Substitutions in a minibinder against a DUF596 protein

The target was a DUF596 domain-containing protein from Pseudomonadota.

Target sequence: MNDGRIFFSESGGCSEEVAESVLQSAFGLSMRAIWQHMTVEISDCHVDYPYKVKLFFSLMSWLMLGGHLKLASESCFLDGSVQDQLHILRKAWPDTPGEDDLDGFGIWFLTDAPAGVVWIGQDGSEFWT

Starting binder sequence: MKGLSKKAQHMVVELEDLAAKIPPELLEEYREEFKQIARAAGIPDEEIPLVIMFVMRVGARRAEKRERKRRGRQ

Predicted structure:
């Protein structure tokens, strides 16, 4: 039995089980917290950094397409499709997990990331982080 | 966060986000509040010290980042 199956989809993206767990745990918190809660959820799996980044972007796509969050910079929502917005983030993404403590506390998310998250409640309320 | 249960690891992530919003010079004043939040969430007393250790390191990490940025910009 593959111990990683309960955390990954068959296509190699983030499973709905992980995504729902992170949604519940990280709602209202920063993008740093989304990354770190995902890290806790997959901690039993042996995942290299490039694959972990792939999982994170799968998770972000799921959250955005599901209407749970939007990306914003300088108090303005980003333009474009979910994919356009995620490409902005991916382009700025650190090459290594140690850069600006990304895989530790996650200082990169607070200082160098090109966007932050705004959570969307069930009634459409915006929770700016 | 080796040595912590998954529940405690999630608590560290949450408290780190709260700690990141507090001026570093005031962070120590919140130590007991962080302990109370963790206990209320059901974190066992034996895990509390390590949870708090990770949370309180946020201030030092932020200070180190500012110093490297200042030196790198000259």
């Amino acid at each position: 039995m593959n111990d990683g199956r309960i955390f990954f989809s068959e296509s190699g993206g983030c499973s709905e089980e992980v995504a729902e767990s992170v949604l519940q745990s990280a709602f209202g918190l920063s993008m740093r917290a989304i990354w770190q809660h995902m890290t806790v959820e997959i901690s039993d799996c042996h995942v290299d950094y490039p694959y972990k980044v792939k999982l994170f972007f799968s998770l972000m796509s799921w959250l955005m397409l599901g209407g749970h969050l939007k990306l914003a910079s300088e108090s303005c929502f980003l333009d474009g499709s979910v994919q356009d917005q995620l490409h902005i983030l991916r382009k700025a993404w650190p090459d290594t997990p140690g850069e600006d403590d990304l895989d530790g506390f996650g200082i990169w998310f607070l200082t160098d990331a090109p966007a932050g998250v705004v959570w969307i409640g069930q009634d459409g309320s915006e929770f700016w982080t | 966060m080796k040595g912590l249960s998954k529940k405690a690891q999630h608590m560290v992530v949450e408290l780190e986000d709260l700690a990141a919003k507090i001026p570093p010079e005031l962070l120590e004043e919140y130590r007991e509040e962080f302990k109370q939040i963790a206990r209320a969430a059901g974190i066992p007393d034996e895990e509390i010290p390590l949870v708090i250790m990770f949370v309180m390191r946020v201030g030092a990490r932020r200070a180190e980042k500012r110093e490297r940025k200042r030196r790198g910009r000259q």

All structures and outcomes described here were computed, and none has been tested by experiment.

Round 1 made H10→F and E14→D in the binder's first helix. H10 had hydrogen-bonded to target H37 and E41 and lain against V40, while E14 had touched target L29. Where both substitutions were made, predicted affinity slipped, so the starting design stayed the parent, the best so far and the base for the next round. F10 kept the packing without the hydrogen bonds, a loss that a new bond from D14 to target H37 may not have repaid.

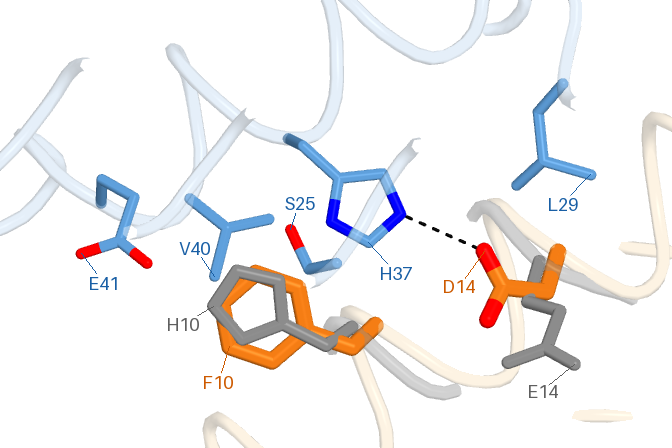
H10→F and E14→D near target L29, H37, V40 and E41, with old side chains gray, new ones orange and target residues blue. Each close-up shows one of several predicted models, with close polar atoms joined by dashes; only those that persist from model to model count as bonds in the text.

Round 2 made D17→F in the first helix, where D17 had touched target L29, hydrogen-bonded to the side chain and backbone of S30, and formed a salt bridge with R32. Our model suggested that this severely hindered recognition of the target. No reliable binding mode emerged, probably because a bulky nonpolar ring could replace none of those polar bonds.

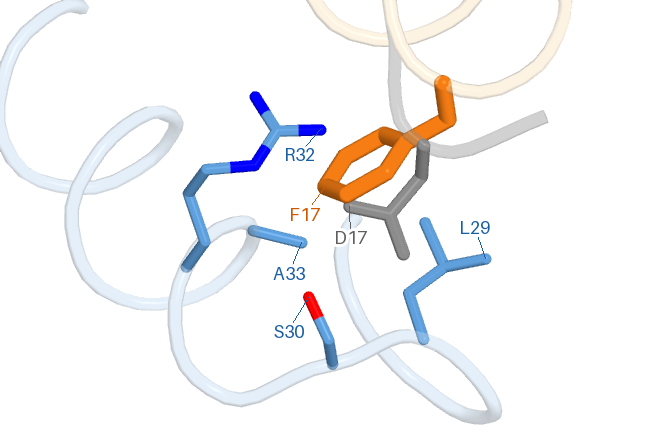
D17→F beside target L29, S30, R32 and A33.

Round 3 tried K6→T, at a first-helix lysine that had rested on target V40 and paired with D44. On a quick pass, it seemed to hurt predicted binding badly. T6 still touched V40, but the salt bridge was gone, the binder shifted, and its D17 lost contact with target L29. The long, positive side chain likely anchored this end of the helix.

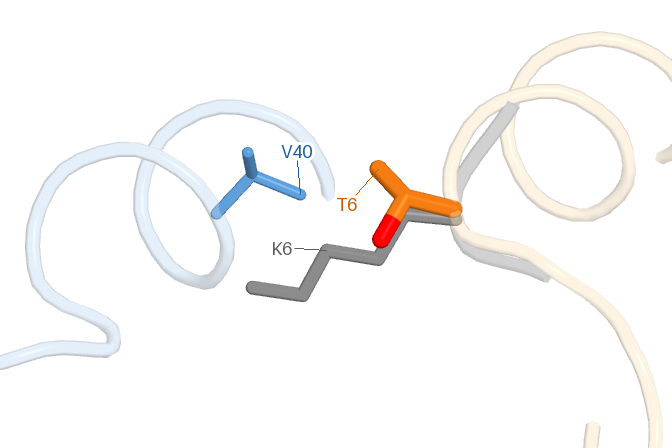
K6→T by target V40, with the old binder laid onto the new pose.

Round 4 made E16→Q in the first helix. E16 had formed a salt bridge with target R32 and leaned on F105. With this substitution, modelled affinity climbed, and the variant became the parent. Q16 hydrogen-bonded to R32 and left F105. Since binder D17 already paired with that arginine, a neutral partner may have suited the site better than a second acid.

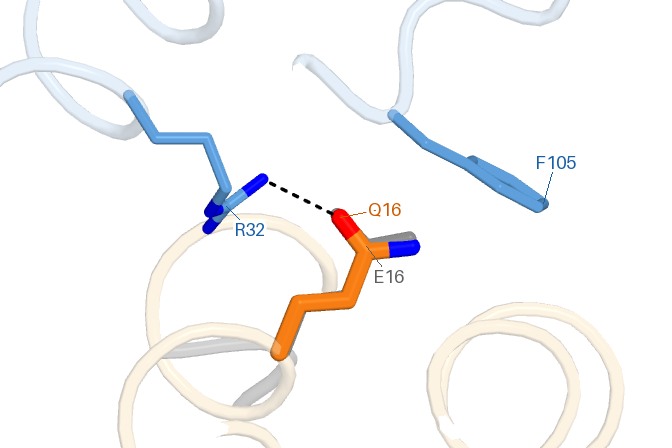
E16→Q with target R32 and F105.

Round 5 combined H10→I with K65→F. H10 had bonded to target H37 and E41, while K65, in the third helix, had paired with target D100 and D112 and lain along I107 and T111. The model suggested that the pair greatly hindered recognition. It could not place the binder with confidence. Both substitutions removed polar partners of target acids, so either could have been responsible.

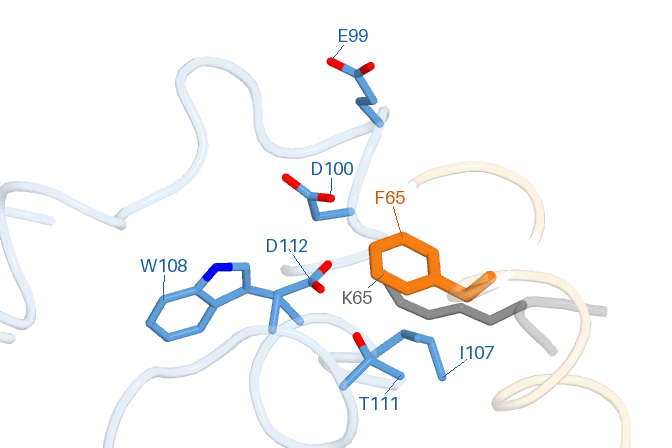
K65→F among target D100, I107, T111 and D112.

Round 6 tried Q9→M, at a first-helix residue that had touched target V40. At first look, it seemed to hurt computed binding. M9 still touched V40, and binder D17 and F54 gained packing against target S30 and F105, respectively. These contacts did not explain the decline.

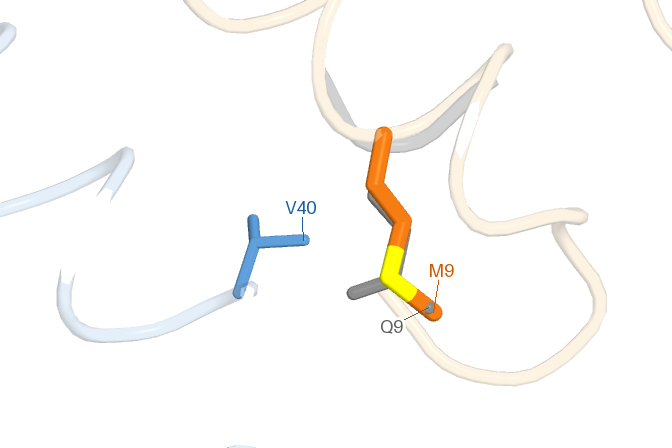
Q9→M next to target V40.

Round 7 paired D17→S with K65→N. D17 had engaged target L29, S30 and R32, and K65 had bridged target D100 and D112. Where both were made, predicted affinity fell sharply. S17 kept L29 and a hydrogen bond to R32 but lost S30, N65 touched only target I107, and binder E14 came away from L29. Losing salt bridges on both helices was the likely cost.

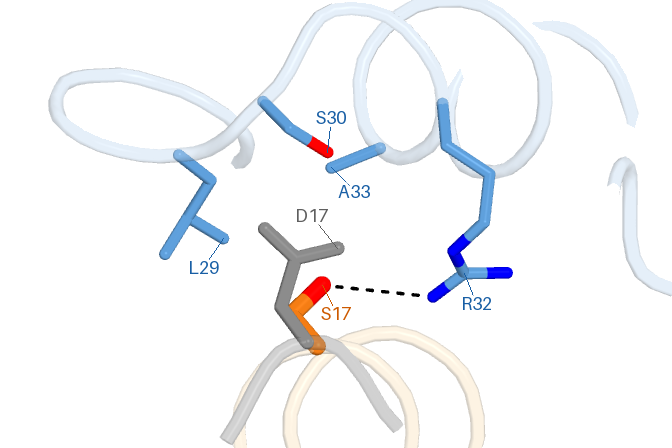
D17→S beside target L29, S30, R32 and A33.

Round 8 made R61→M in the third helix, where R61 had paired with target D100 and D103 and rested on F105. Our model suggested little effect on recognition, and the parent was kept. M61 retained only the F105 contact, which implied that those salt bridges added little.

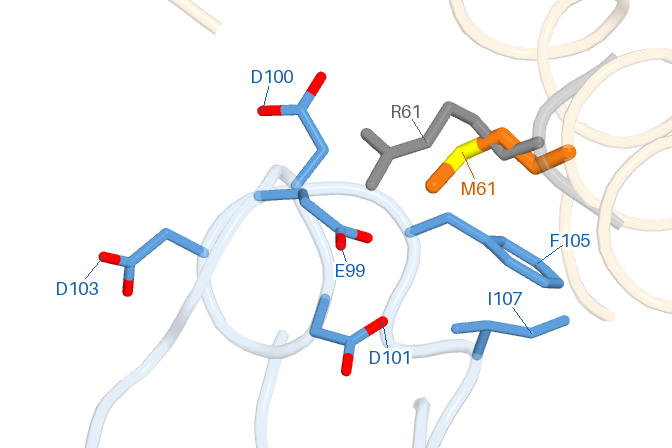
R61→M near target D100, D103 and F105.

Round 9 combined R61→K, at that same arginine, with K69→H, at a third-helix lysine that had paired with target D112. On a quick pass, the prediction seemed binding-neutral, and neither was carried forward. K61 touched target F105 and formed a salt bridge with D101, while H69 hydrogen-bonded to D112. The new polar contacts may have stood in for the old.

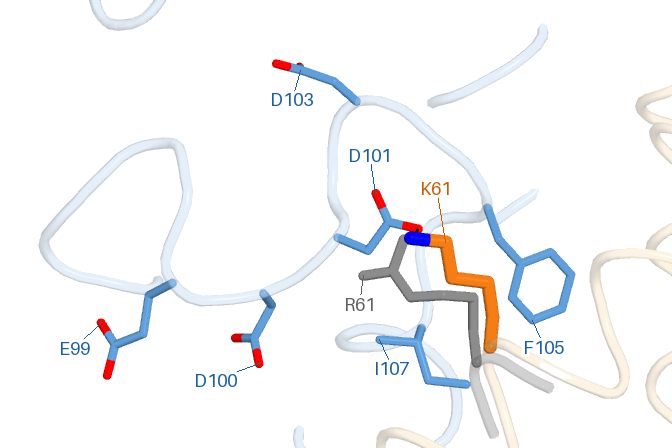
R61→K near target D100, D101, D103 and F105.

Round 10 made D17→K and R61→Q, replacing the binder's partner for target S30 and R32 and its partner for target D100 and D103. With both in place, expected affinity dropped steeply. The model settled on no dependable complex. As position 61 had tolerated other residues, the likelier cause was a positive lysine facing target R32.

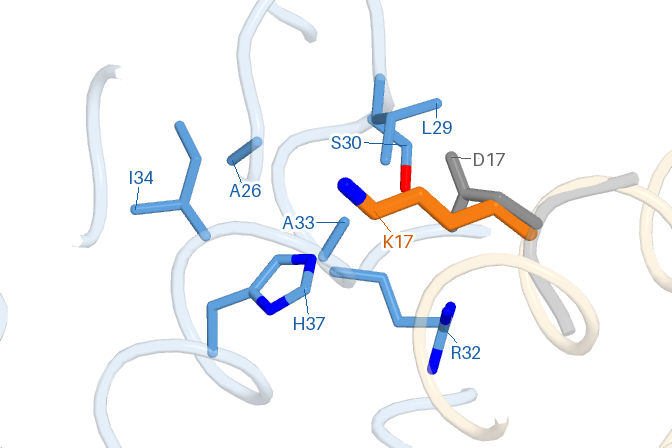
D17→K near target L29, S30 and R32, with the variant laid onto the parent's pose.

Round 11 tried V13→H in the first helix. V13 had nestled against target A33, Q36 and H37, with a backbone hydrogen bond to R32. The model suggested that this strongly hindered recognition. The binder adopted a different pose, with H13 bonding to R32 and touching target F105. Histidine was probably too large or too polar for the valine's niche.

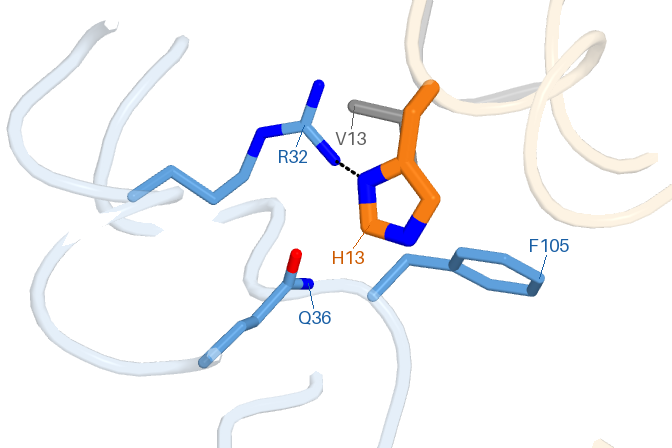
V13→H with target R32, Q36 and F105, the old binder laid onto the new pose.

Round 12 made H10→S alone, at the histidine that had contacted target H37, V40 and E41. At first look, it seemed very damaging to predicted binding. No trustworthy pose remained. Serine was presumably too short to supply either the packing or the bond to E41.

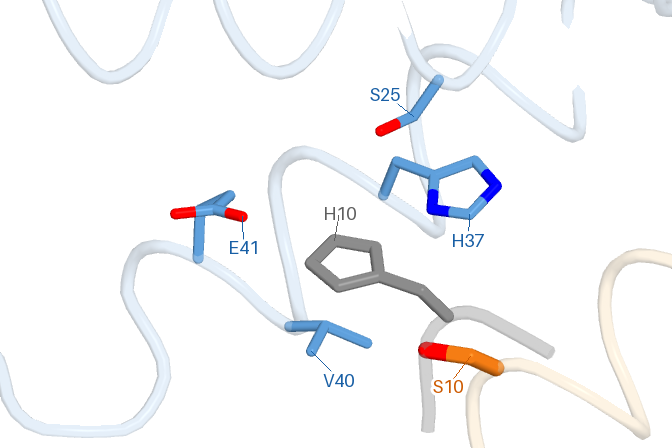
H10→S facing target H37, V40 and E41.

Round 13 paired D17→E with R57→A. D17 had engaged target L29, S30 and R32, whereas R57, in the third helix, had only grazed target F105. Where both were made, predicted affinity climbed, and both entered the parent. E17 kept the aspartate's bonds and added packing against target S30 and A33. A57 rested on F105, and binder E14 lost target L29. The longer acid may have fitted better, though the gain could not be assigned to either substitution alone.

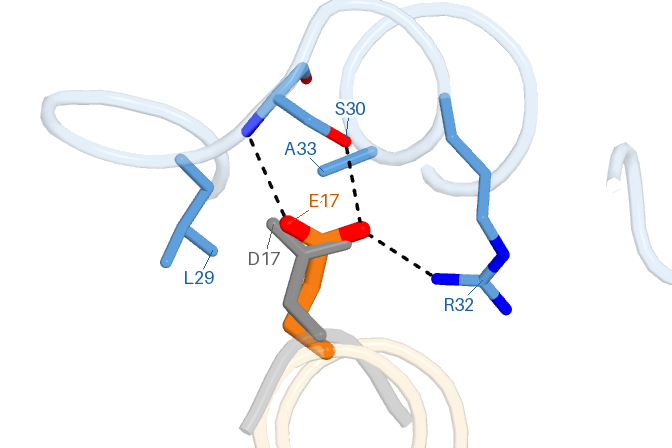
D17→E beside target L29, S30, R32 and A33.

Round 14 combined M1→F with R61→H. M1, in the binder's opening loop, had scarcely reached target V40, and in this parent R61 had lain against target F105 and I107. Our model suggested that the pair severely hindered recognition. F1 packed against V40, while H61 kept F105, lost I107 and hydrogen-bonded to target D101. These modest changes did not account for so large a loss.

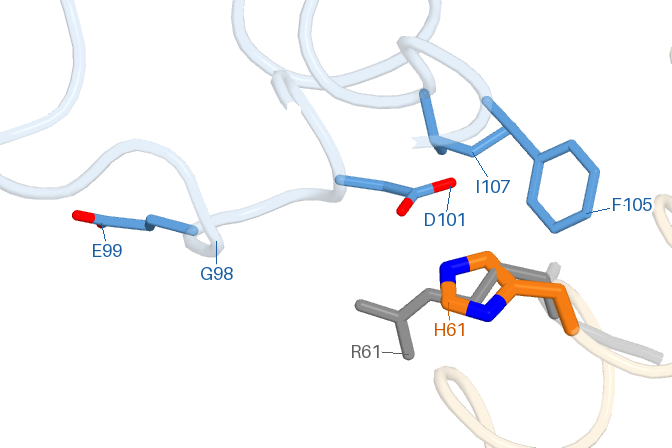
R61→H near target D101, F105 and I107.

Round 15 tried V58→F in the third helix, where V58 had touched only target F105. On a quick pass, it seemed to help modelled binding, and the variant became the parent. F58 reached target R32, F105, I107 and L110. The ring likely covered a largely hydrophobic patch that valine was too small to span.

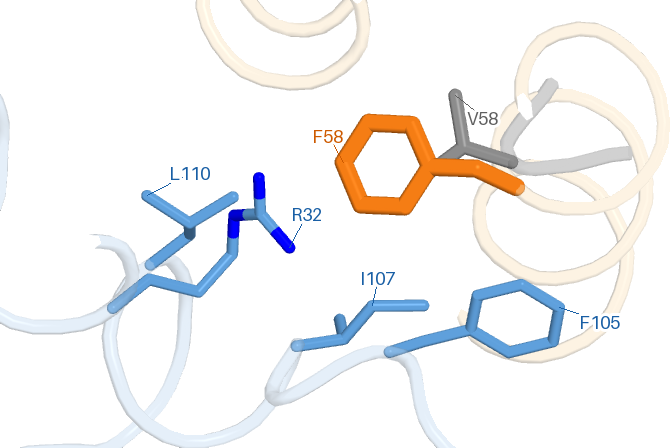
V58→F among target R32, F105, I107 and L110.

Round 16 made H10→R and A57→K. H10 had bonded to target H37 and E41, and A57 by then only brushed target F105. With both substitutions, predicted affinity was roughly preserved, and the parent stood. R10 lay against H37 and formed a salt bridge with E41, while K57 rested on F105. Unlike phenylalanine, isoleucine or serine, arginine could apparently both pack there and reach the acid with a polar group.

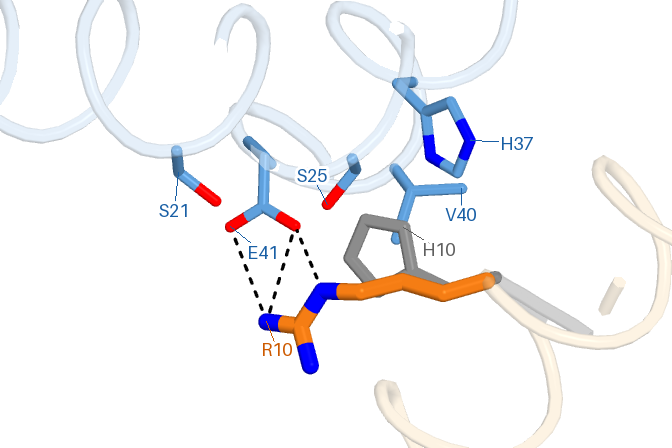
H10→R facing target H37, V40 and E41.

Round 17 paired V13→N with E17→K. V13 had sat against target A33, Q36 and H37, and E17 had bonded to target S30 and R32. The model suggested that recognition was greatly hindered. The binder's placement became uncertain. A polar group in the valine's niche and a positive charge beside R32 could each have contributed.

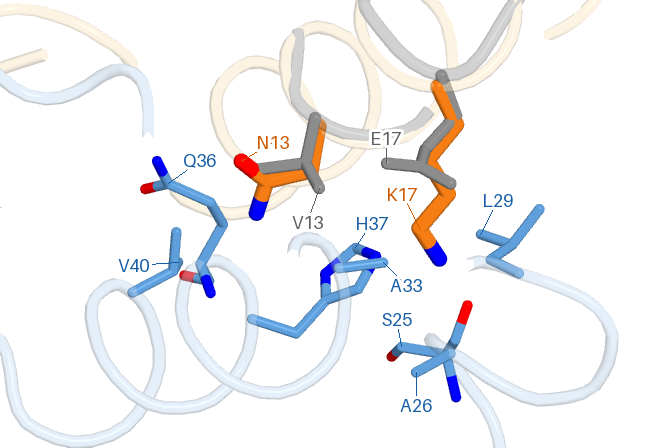
V13→N and E17→K near target L29, A33, Q36 and H37, with the variant laid onto the parent's pose.

Round 18 tried F54→Y, at a third-helix residue in marginal contact with target F105. At first look, the prediction seemed binding-neutral, and the parent was kept. Y54 stayed just as peripheral, which probably explained the indifference. Elsewhere, binder K6 moved its hydrogen bond from the backbone of target E41 to that of V40.

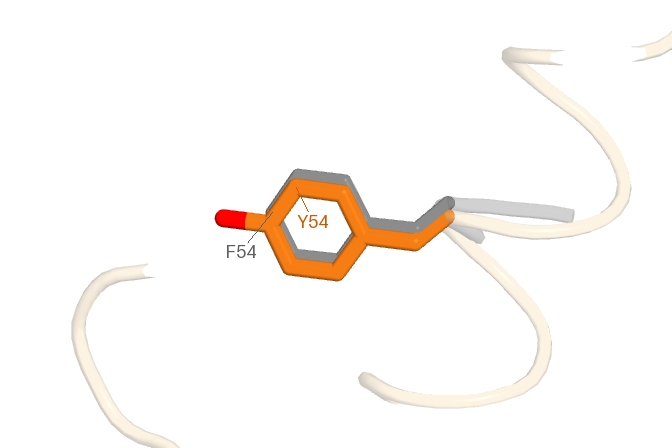
F54→Y, with no target residue close enough to be drawn.

Round 19 made R68→E in the third helix, where R68 had made no lasting contact with the target. Where this charge was reversed, computed affinity was about preserved, and the parent again stood. E68 found no steady partner either, so the position likely lay outside the interface.

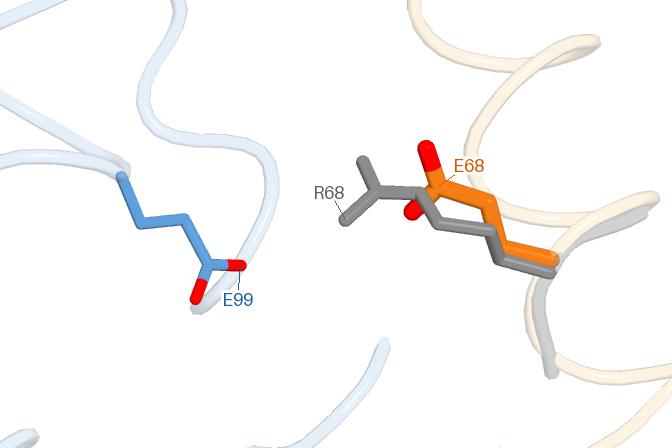
R68→E with target E99.

The best design was the one from round 15, carrying E16→Q, D17→E, R57→A and V58→F. It was predicted to bind far better than the start, with a confidently modelled interface.

Final binder sequence: MKGLSKKAQHMVVELQELAAKIPPELLEEYREEFKQIARAAGIPDEEIPLVIMFVMAFGARRAEKRERKRRGRQ

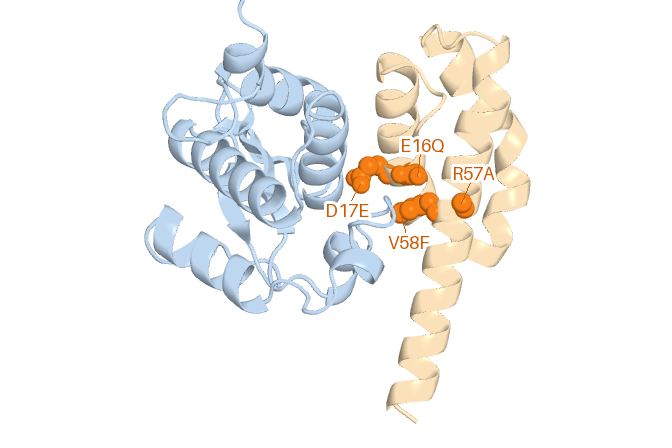
The final complex, with the target pale blue, the binder pale orange and side chains that differ from the start as orange spheres.

Overall, the predictions favored a first helix with a long, positive K6 for target D44, histidine or perhaps arginine at position 10 for target H37 and E41, and a compact, nonpolar V13 against target A33, Q36 and H37. They preferred glutamine at binder positions 9 and 16, and an acid at 17 for target S30 and R32, with glutamate in the best design. On the third helix, they favored an aromatic F58 over target F105, I107 and L110. Binder K65, facing target D100, looked worth keeping, although it was never changed alone. Binder positions 54, 57, 68 and 69 tolerated what was tried, and 61 accepted methionine or lysine. The predictions argued against shortening K6, placing a small or nonpolar residue at 10, putting a bulky or polar one at 13, and removing or reversing the charge at 17.